A binder for this MGMT family protein from Cutibacterium had to meet several kinds of chemistry at once. The site presented positively charged arginines, a helical stretch of small residues with accessible backbone, and a patch of tryptophan, leucine and histidine side chains.

Target sequence: MSSIIDDVLAAVEALPPRTVVSYSDLAELVGTSPRRVGTIMAGHGHEVEWWRVTNVRGTLPDHLMEEARRHWDDEGLGGGVDMLRAHAPDPQEWELNWQRLRIQA

The starting design was a helical minibinder of 67 residues: SEEDEAEDYAFMLELRFAILAPGRSPEARRRVRRIRRRAERIARKWGRDPDGREDARALRRWIARLP

A model of the two together, with the target as the first chain:
Amino acid sequence: MSSIIDDVLAAVEALPPRTVVSYSDLAELVGTSPRRVGTIMAGHGHEVEWWRVTNVRGTLPDHLMEEARRHWDDEGLGGGVDMLRAHAPDPQEWELNWQRLRIQA
Amino acid sequence: SEEDEAEDYAFMLELRFAILAPGRSPEARRRVRRIRRRAERIARKWGRDPDGREDARALRRWIARLP
């Protein structure tokens, strides 16, 4: 039985390689609110590849940007709004990956 | 605005790392104080919305974990 916390964390883990989403995209997949996603990340964000989930501008808070940019550079993502547009996951692949992870949990 | 709300969601990750690794320098302590104040403001904002009350409670529990 999966909790909403497990569902959100699994959705981040389900992202295909070199893809990124916004908090709103994550909430839409899981079927919850962006506020709920936010509180889950406040409690558990360190457990997942958090640099793959950004605000709608493709950024994260300044304190985290140095580490996030290292990850983005390693993957050729670039950051910013262009990153979100160019590296969005295929929705069907993301959902399929997500459902597979939820079954294993 | 939607952009303001989206920035609050991204801020939650900053809150997470302040809980896990607050730092001990005077500068780090100032950053933690700013994070606490912003998180408290967000919790009050969310708590005014009936649909945000549960999320505000969860946020206040995380705020309590700050040093």

All structures and binding outcomes here were computed, and none was measured. Each round was built on, and compared with, the best variant up to that point, called the working design.

## Round 1: position 16

Putting glycine in place of Arg16 greatly helped predicted binding. From the binder's first helix, the arginine had hydrogen-bonded to the backbone of target Ala42 and Gly43 and rested against His44 and His46. Glycine only grazed target Ala42, and binder Met12 lost its contact with that residue. Lost contacts do not explain a gain, but removing a long side chain may have let the helices sit together more comfortably. Gly16 was carried forward.

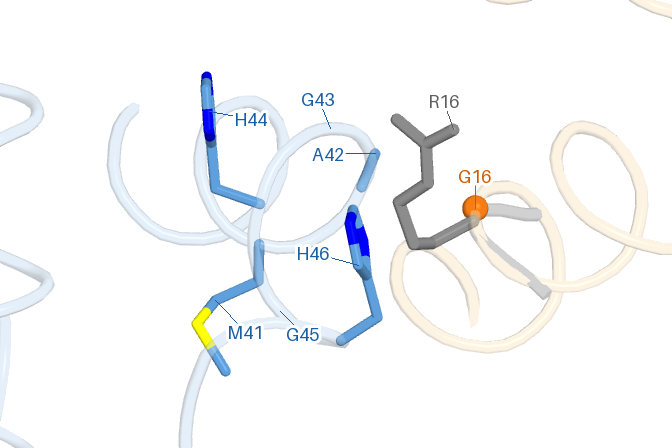
Glycine in place of Arg16 beside target Ala42, Gly43 and His46, with the old side chain gray, the new residue orange and target residues blue. Throughout, dashed lines are the polar contacts of just the one model drawn; the text counts only contacts that most of the models share.

## Round 2: position 31

With proline in place of Arg31, predicted binding fell sharply. Both residues touched target His63. Elsewhere, binder Arg24 gained a salt bridge to target Glu67, while binder Ala58 lost contact with target Thr39. Proline lacks the amide hydrogen that helical hydrogen bonding needs, so it probably disturbed the binder's second helix. Arg31 stayed.

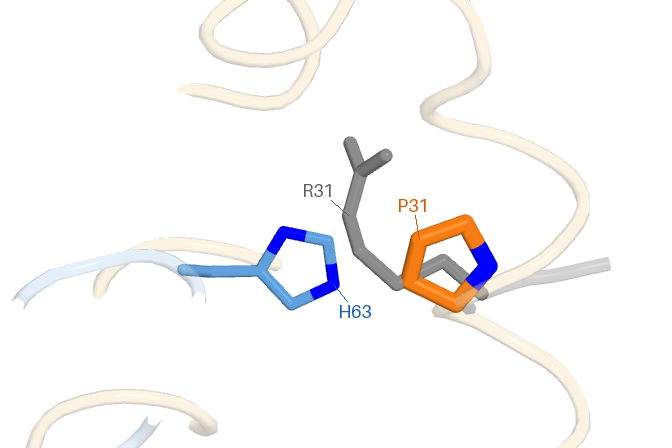
Proline in place of Arg31, next to target His63.

## Round 3: position 55

Arginine in place of Asp55 shifted modelled binding strongly for the worse. The aspartate, on the binder's third helix, had lain against target Arg35 and Arg36 and formed a salt bridge with the latter. The variant could not be placed reliably on the target, so its contacts were unknown. Repulsion from a positive charge set beside those arginines was the likely cause, and Asp55 was kept.

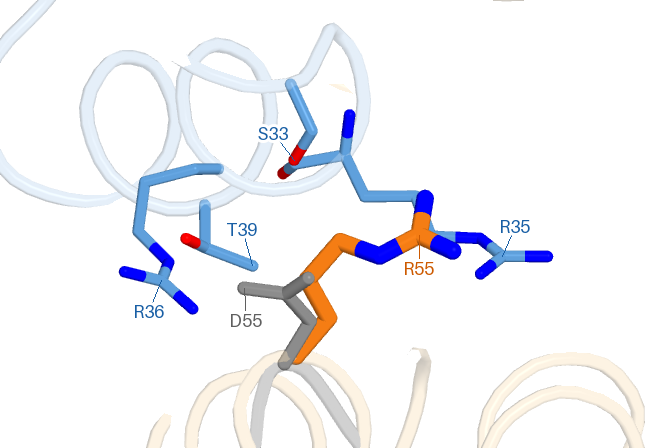
Arginine in place of Asp55, laid onto the working design's pose near target Arg35 and Arg36.

## Round 4: positions 20, 31 and 49

The variant with phenylalanine in place of both Leu20 and Arg31, and serine in place of Asp49, was predicted to be a poorer binder. Binder Phe20 kept the contact with target His46 and added Gly43, while binder Phe31 still met target His63. In a binder loop, Ser49 gave up the salt bridge to target Arg35, which paired with binder Asp51 instead. Binder Asp55 also lost its packing against target Arg36. No single substitution could be blamed, and none was retained.

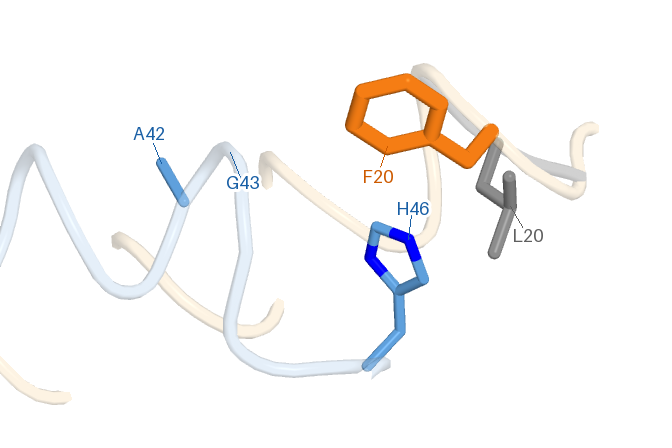
Phenylalanine in place of Leu20, with target Ala42, Gly43 and His46.

## Round 5: positions 13, 16 and 55

Alanine in place of both Leu13 and Gly16, with phenylalanine in place of Asp55, gave a far weaker predicted binder than the working design. No dependable bound arrangement emerged. The substitutions shortened the leucine that had reached target Gly45, Trp50 and Leu64, added a methyl group near target Ala42, and removed a charge partner of target Arg36. Any of these could have contributed, and all were dropped.

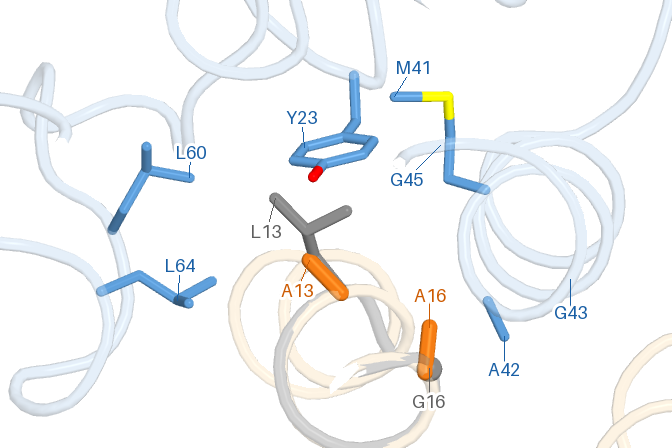
Alanine in place of Leu13 and Gly16, overlaid on the working design's pose near target Ala42, Gly45 and Leu64.

## Round 6: positions 9, 17 and 31

Glutamine in place of Tyr9, methionine in place of Phe17 and threonine in place of Arg31 together hurt predicted binding badly. Binder Gln9 still met target Tyr23 and Pro34 but no longer Arg35. Binder Met17 kept target His46 and Trp50 but lost Leu64, and binder Thr31 hardly reached target His63. The hydrogen bond from binder Glu7 to target Asn55 also disappeared. Losing the broad aromatic surfaces plausibly thinned the packing, though the effects could not be separated. The working design was unchanged.

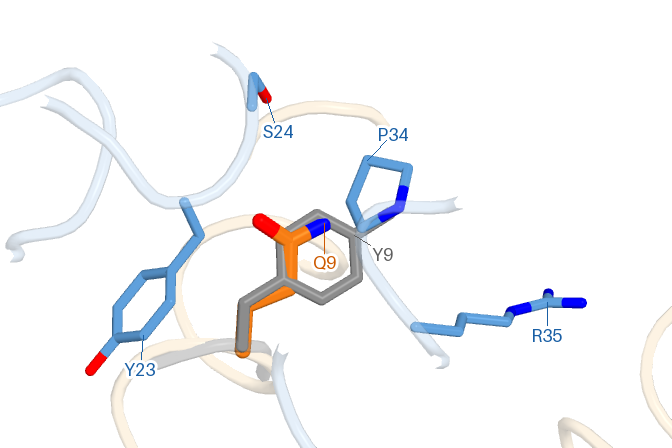
Glutamine in place of Tyr9, with target Tyr23, Pro34 and Arg35.

## Round 7: positions 13, 21 and 62

With valine in place of Leu13, arginine in place of Ala21 and phenylalanine in place of Trp62, computed binding rose. Binder Val13 kept target Trp50 and Leu64, and traded Gly45 for Tyr23 and Met41. The loop arginine, like the alanine before it, made no consistent target contact. On the third helix, binder Phe62 lost tryptophan's hydrogen bond to the backbone of target Thr39, but lay against that residue as well as Ala42 and Gly43. This round alone could not assign the credit, and all three substitutions entered the working design.

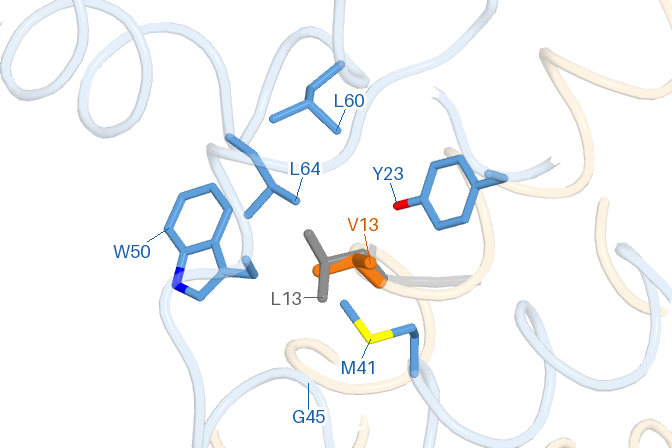
Valine in place of Leu13, among target Tyr23, Met41, Trp50 and Leu64.

## Round 8: position 58

Tyrosine in place of Ala58 shifted predicted binding unfavorably. Both residues rested on target Thr39 from the binder's third helix, so the much larger ring found no additional partner. A methyl group may already have filled the available space. Ala58 stayed.

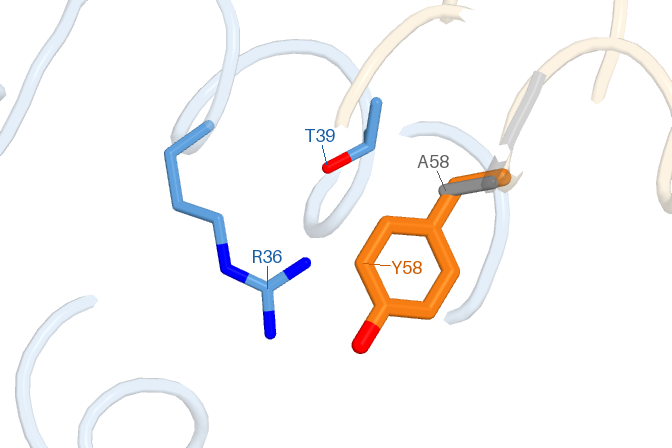
Tyrosine in place of Ala58, near target Arg36 and Thr39.

## Round 9: position 49

The variant with valine in place of Asp49 was predicted to bind about as well as the working design. The loop aspartate's salt bridge to target Arg35 gave way to a glancing contact. However, binder Asp55 gained a salt bridge to that arginine, and binder Asp51 gained a backbone hydrogen bond to it. These neighbors may have made up the loss. The valine was not adopted.

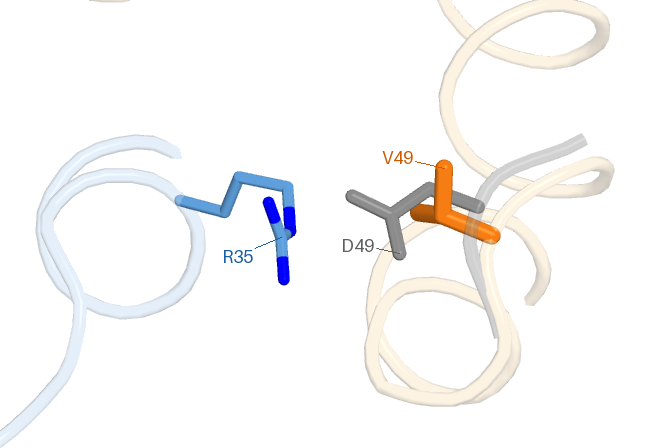
Valine in place of Asp49, beside target Arg35.

## Round 10: position 54

Leucine in place of Glu54 made a much weaker binder in the prediction. The glutamate, on the third helix, had formed a salt bridge with target Arg36, which leucine only brushed. No replacement pairing appeared, suggesting that this part of the target needed the negative charge. Glu54 was retained.

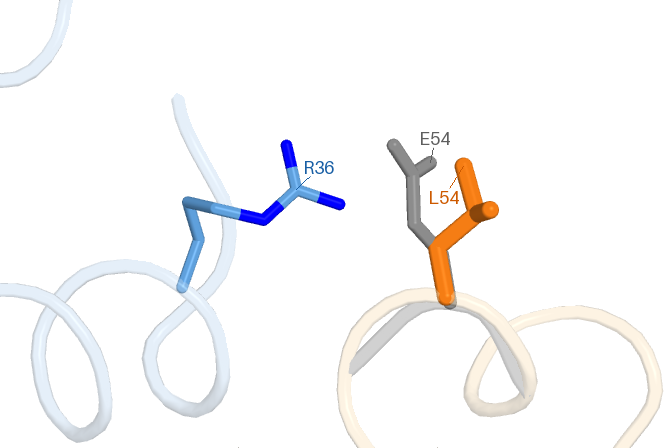
Leucine in place of Glu54, beside target Arg36.

## Round 11: position 13

Restoring leucine in place of Val13 helped predicted binding. Leucine kept target Trp50 and Leu64, regained Gly45 and gave up Tyr23 and Met41, while binder Met12 picked up target Thr39 and Ala42. Its longer reach and greater helix preference may both have suited the position. The result also implied that the gain in round 7 came from binder Arg21, Phe62 or both, despite the valine. This variant became the working design.

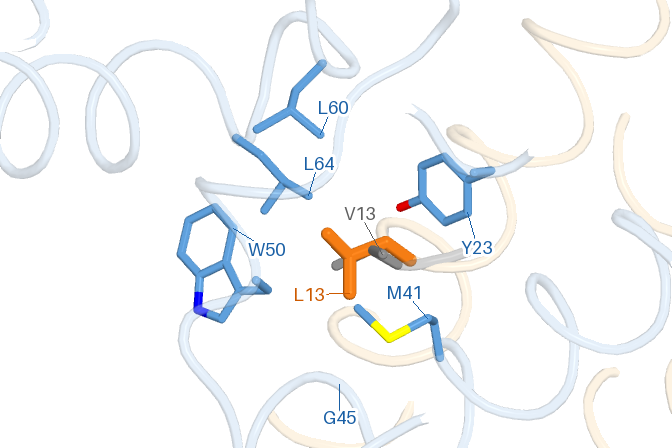
Leucine in place of Val13, with target Gly45, Trp50 and Leu64.

## Round 12: positions 11, 14 and 31

With leucine in place of Phe11, tryptophan in place of Glu14 and glutamine in place of Arg31, modelled binding dropped steeply. Binder position 11 still only skimmed target Pro61, and the tryptophan kept that proline as a partner while adding target His63. The glutamine lost steady contact with the target, and binder Met12 came away from target Thr39 and Ala42. The bulky indole might have shifted the first helix, but its effect was not isolated. None of the three was kept.

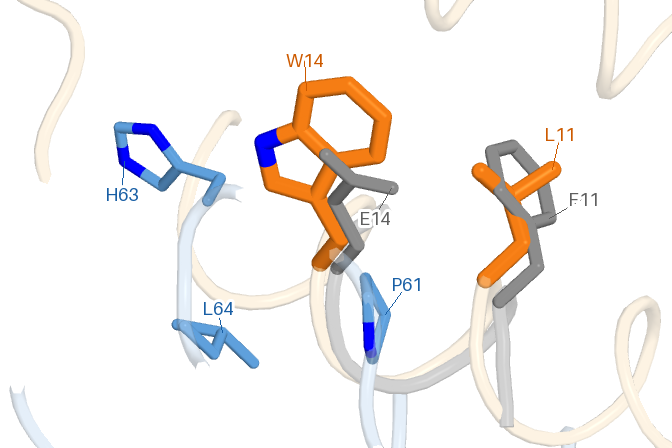
Tryptophan in place of Glu14 and leucine in place of Phe11, near target Pro61, His63 and Leu64.

## Round 13: position 17

Glutamine in place of Phe17 moved predicted binding far in the unfavorable direction. The ring had nestled against target His46, Trp50 and Leu64, whereas glutamine hydrogen-bonded to target His63. Salt bridges that the working design made from binder Glu3 to target Arg57, and from binder Arg21 to target Glu67, were also lost. A polar contact apparently could not repay the loss of hydrophobic packing, and Phe17 stayed.

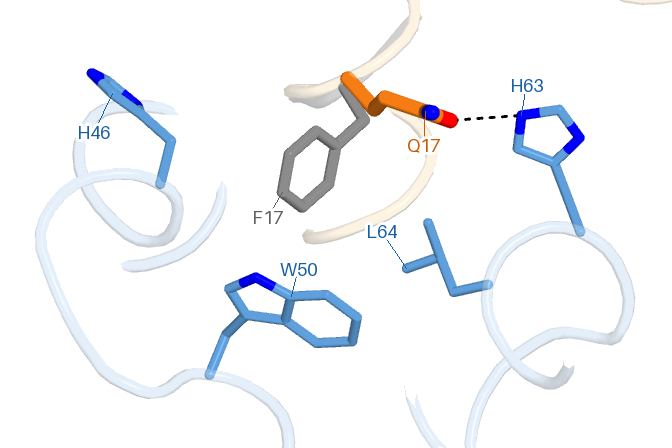
Glutamine in place of Phe17, with target His46, Trp50, His63 and Leu64.

## Round 14: position 17

The variant with proline in place of Phe17 was modelled as a severely compromised binder. Proline held no lasting contact with the target, leaving the ring's packing unreplaced. New contacts from binder Leu13 to target Met41 and binder Leu15 to target Ala42 did not compensate. Besides removing the ring, proline may have distorted the first helix. It was discarded.

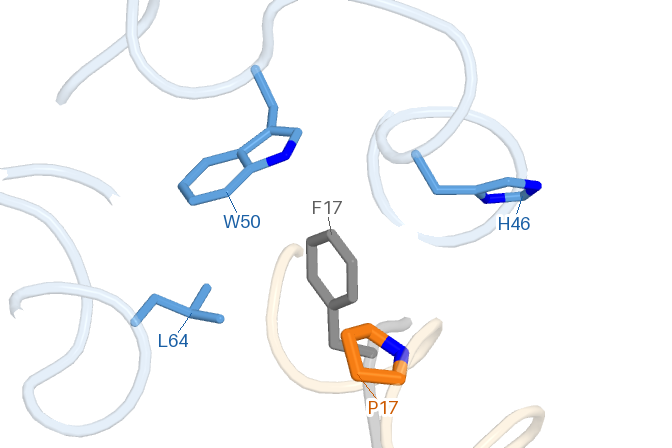
Proline in place of Phe17, near target His46, Trp50 and Leu64.

## Round 15: positions 9, 16 and 55

Leucine in place of Tyr9, alanine in place of Gly16 and arginine in place of Asp55 produced a far weaker predicted binder. Its placement was too uncertain to read contacts from. The arginine alone had been very damaging in round 3, so this result said little about losing the tyrosine ring against target Tyr23, Pro34 and Arg35, or about the alanine. The working design stood.

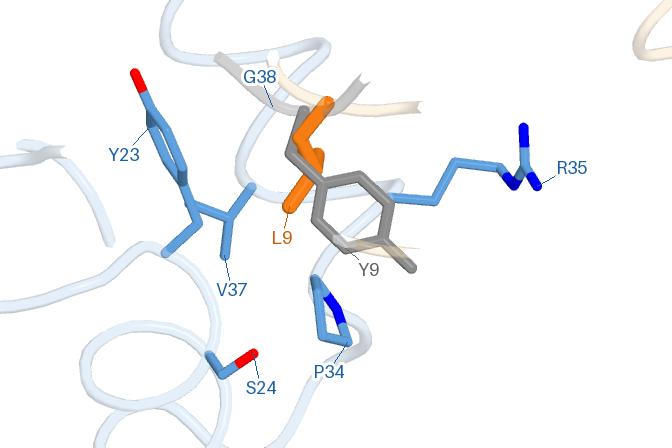
Leucine in place of Tyr9, superimposed on the working design's pose near target Tyr23, Pro34 and Arg35.

## Round 16: position 31

Tyrosine in place of Arg31 was roughly neutral for predicted binding. It leaned on target His63 as arginine had, and binder Ala10 gained a contact with target Pro61. The positive charge therefore seemed dispensable, consistent with a backbone problem for proline in round 2. Arg31 remained.

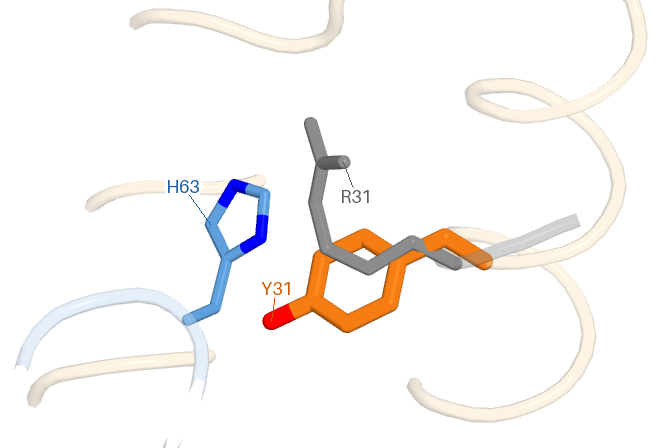
Tyrosine in place of Arg31, next to target His63.

## Round 17: position 62

With arginine in place of Phe62, expected binding fell a long way. Arginine hydrogen-bonded to the backbone of target Thr39 and still touched Ala42, but lost the ring's packing against Thr39 and Gly43. Binder Met12 also lost target Thr39 and Ala42, and binder Glu3 lost its salt bridge to target Arg57. A flat nonpolar ring probably covered these small residues better than a flexible charged chain. Phe62 was kept.

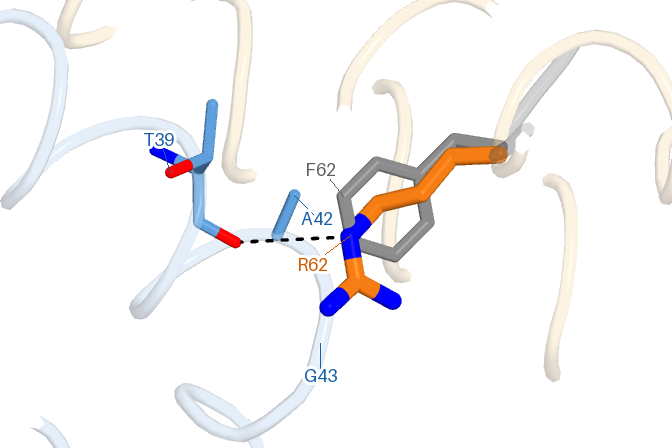
Arginine in place of Phe62, with target Thr39, Ala42 and Gly43.

## What the predictions favored

The best design overall was that of round 11: SEEDEAEDYAFMLELGFAILRPGRSPEARRRVRRIRRRAERIARKWGRDPDGREDARALRRFIARLP

It differed from the start by Gly16, Arg21 and Phe62, and was predicted to bind far better, with a confidently modelled interface.

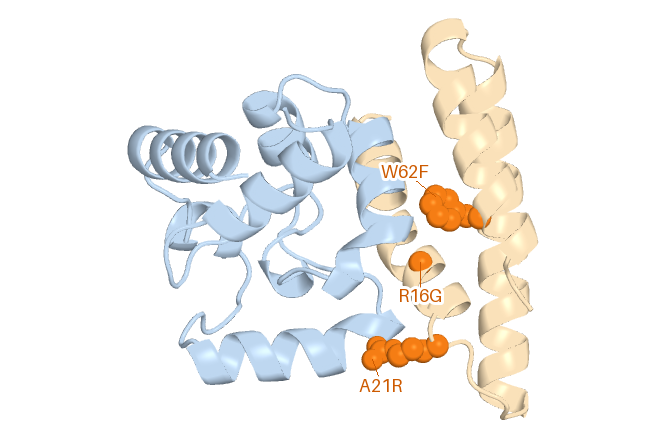
The final complex, with the target pale blue, the binder pale orange and side chains that differ from the start as orange spheres.

On the binder's first helix, the predictions favored leucine at 13 and phenylalanine at 17 against target Trp50 and Leu64. They strongly preferred glycine to arginine at binder position 16, opposite target Ala42, although alanine there was never tested alone. Binder Tyr9 and Met12 extended the packed surface, but their individual contributions were not isolated.

On the third helix, the predictions favored acidic residues at 54 and 55 facing target Arg36, a small residue at 58 against target Thr39, and an aromatic ring at 62 over target Thr39, Ala42 and Gly43. The benefit of binder Phe62 over tryptophan could not be separated from that of binder Arg21. Binder positions 31 and 49 had some freedom, accepting tyrosine and valine respectively.

The changes to avoid, by these predictions, were proline within the binder's helices, glutamine or arginine replacing the rings at 17 and 62 respectively, bulk at 58, and loss or reversal of the negative charge facing target Arg36.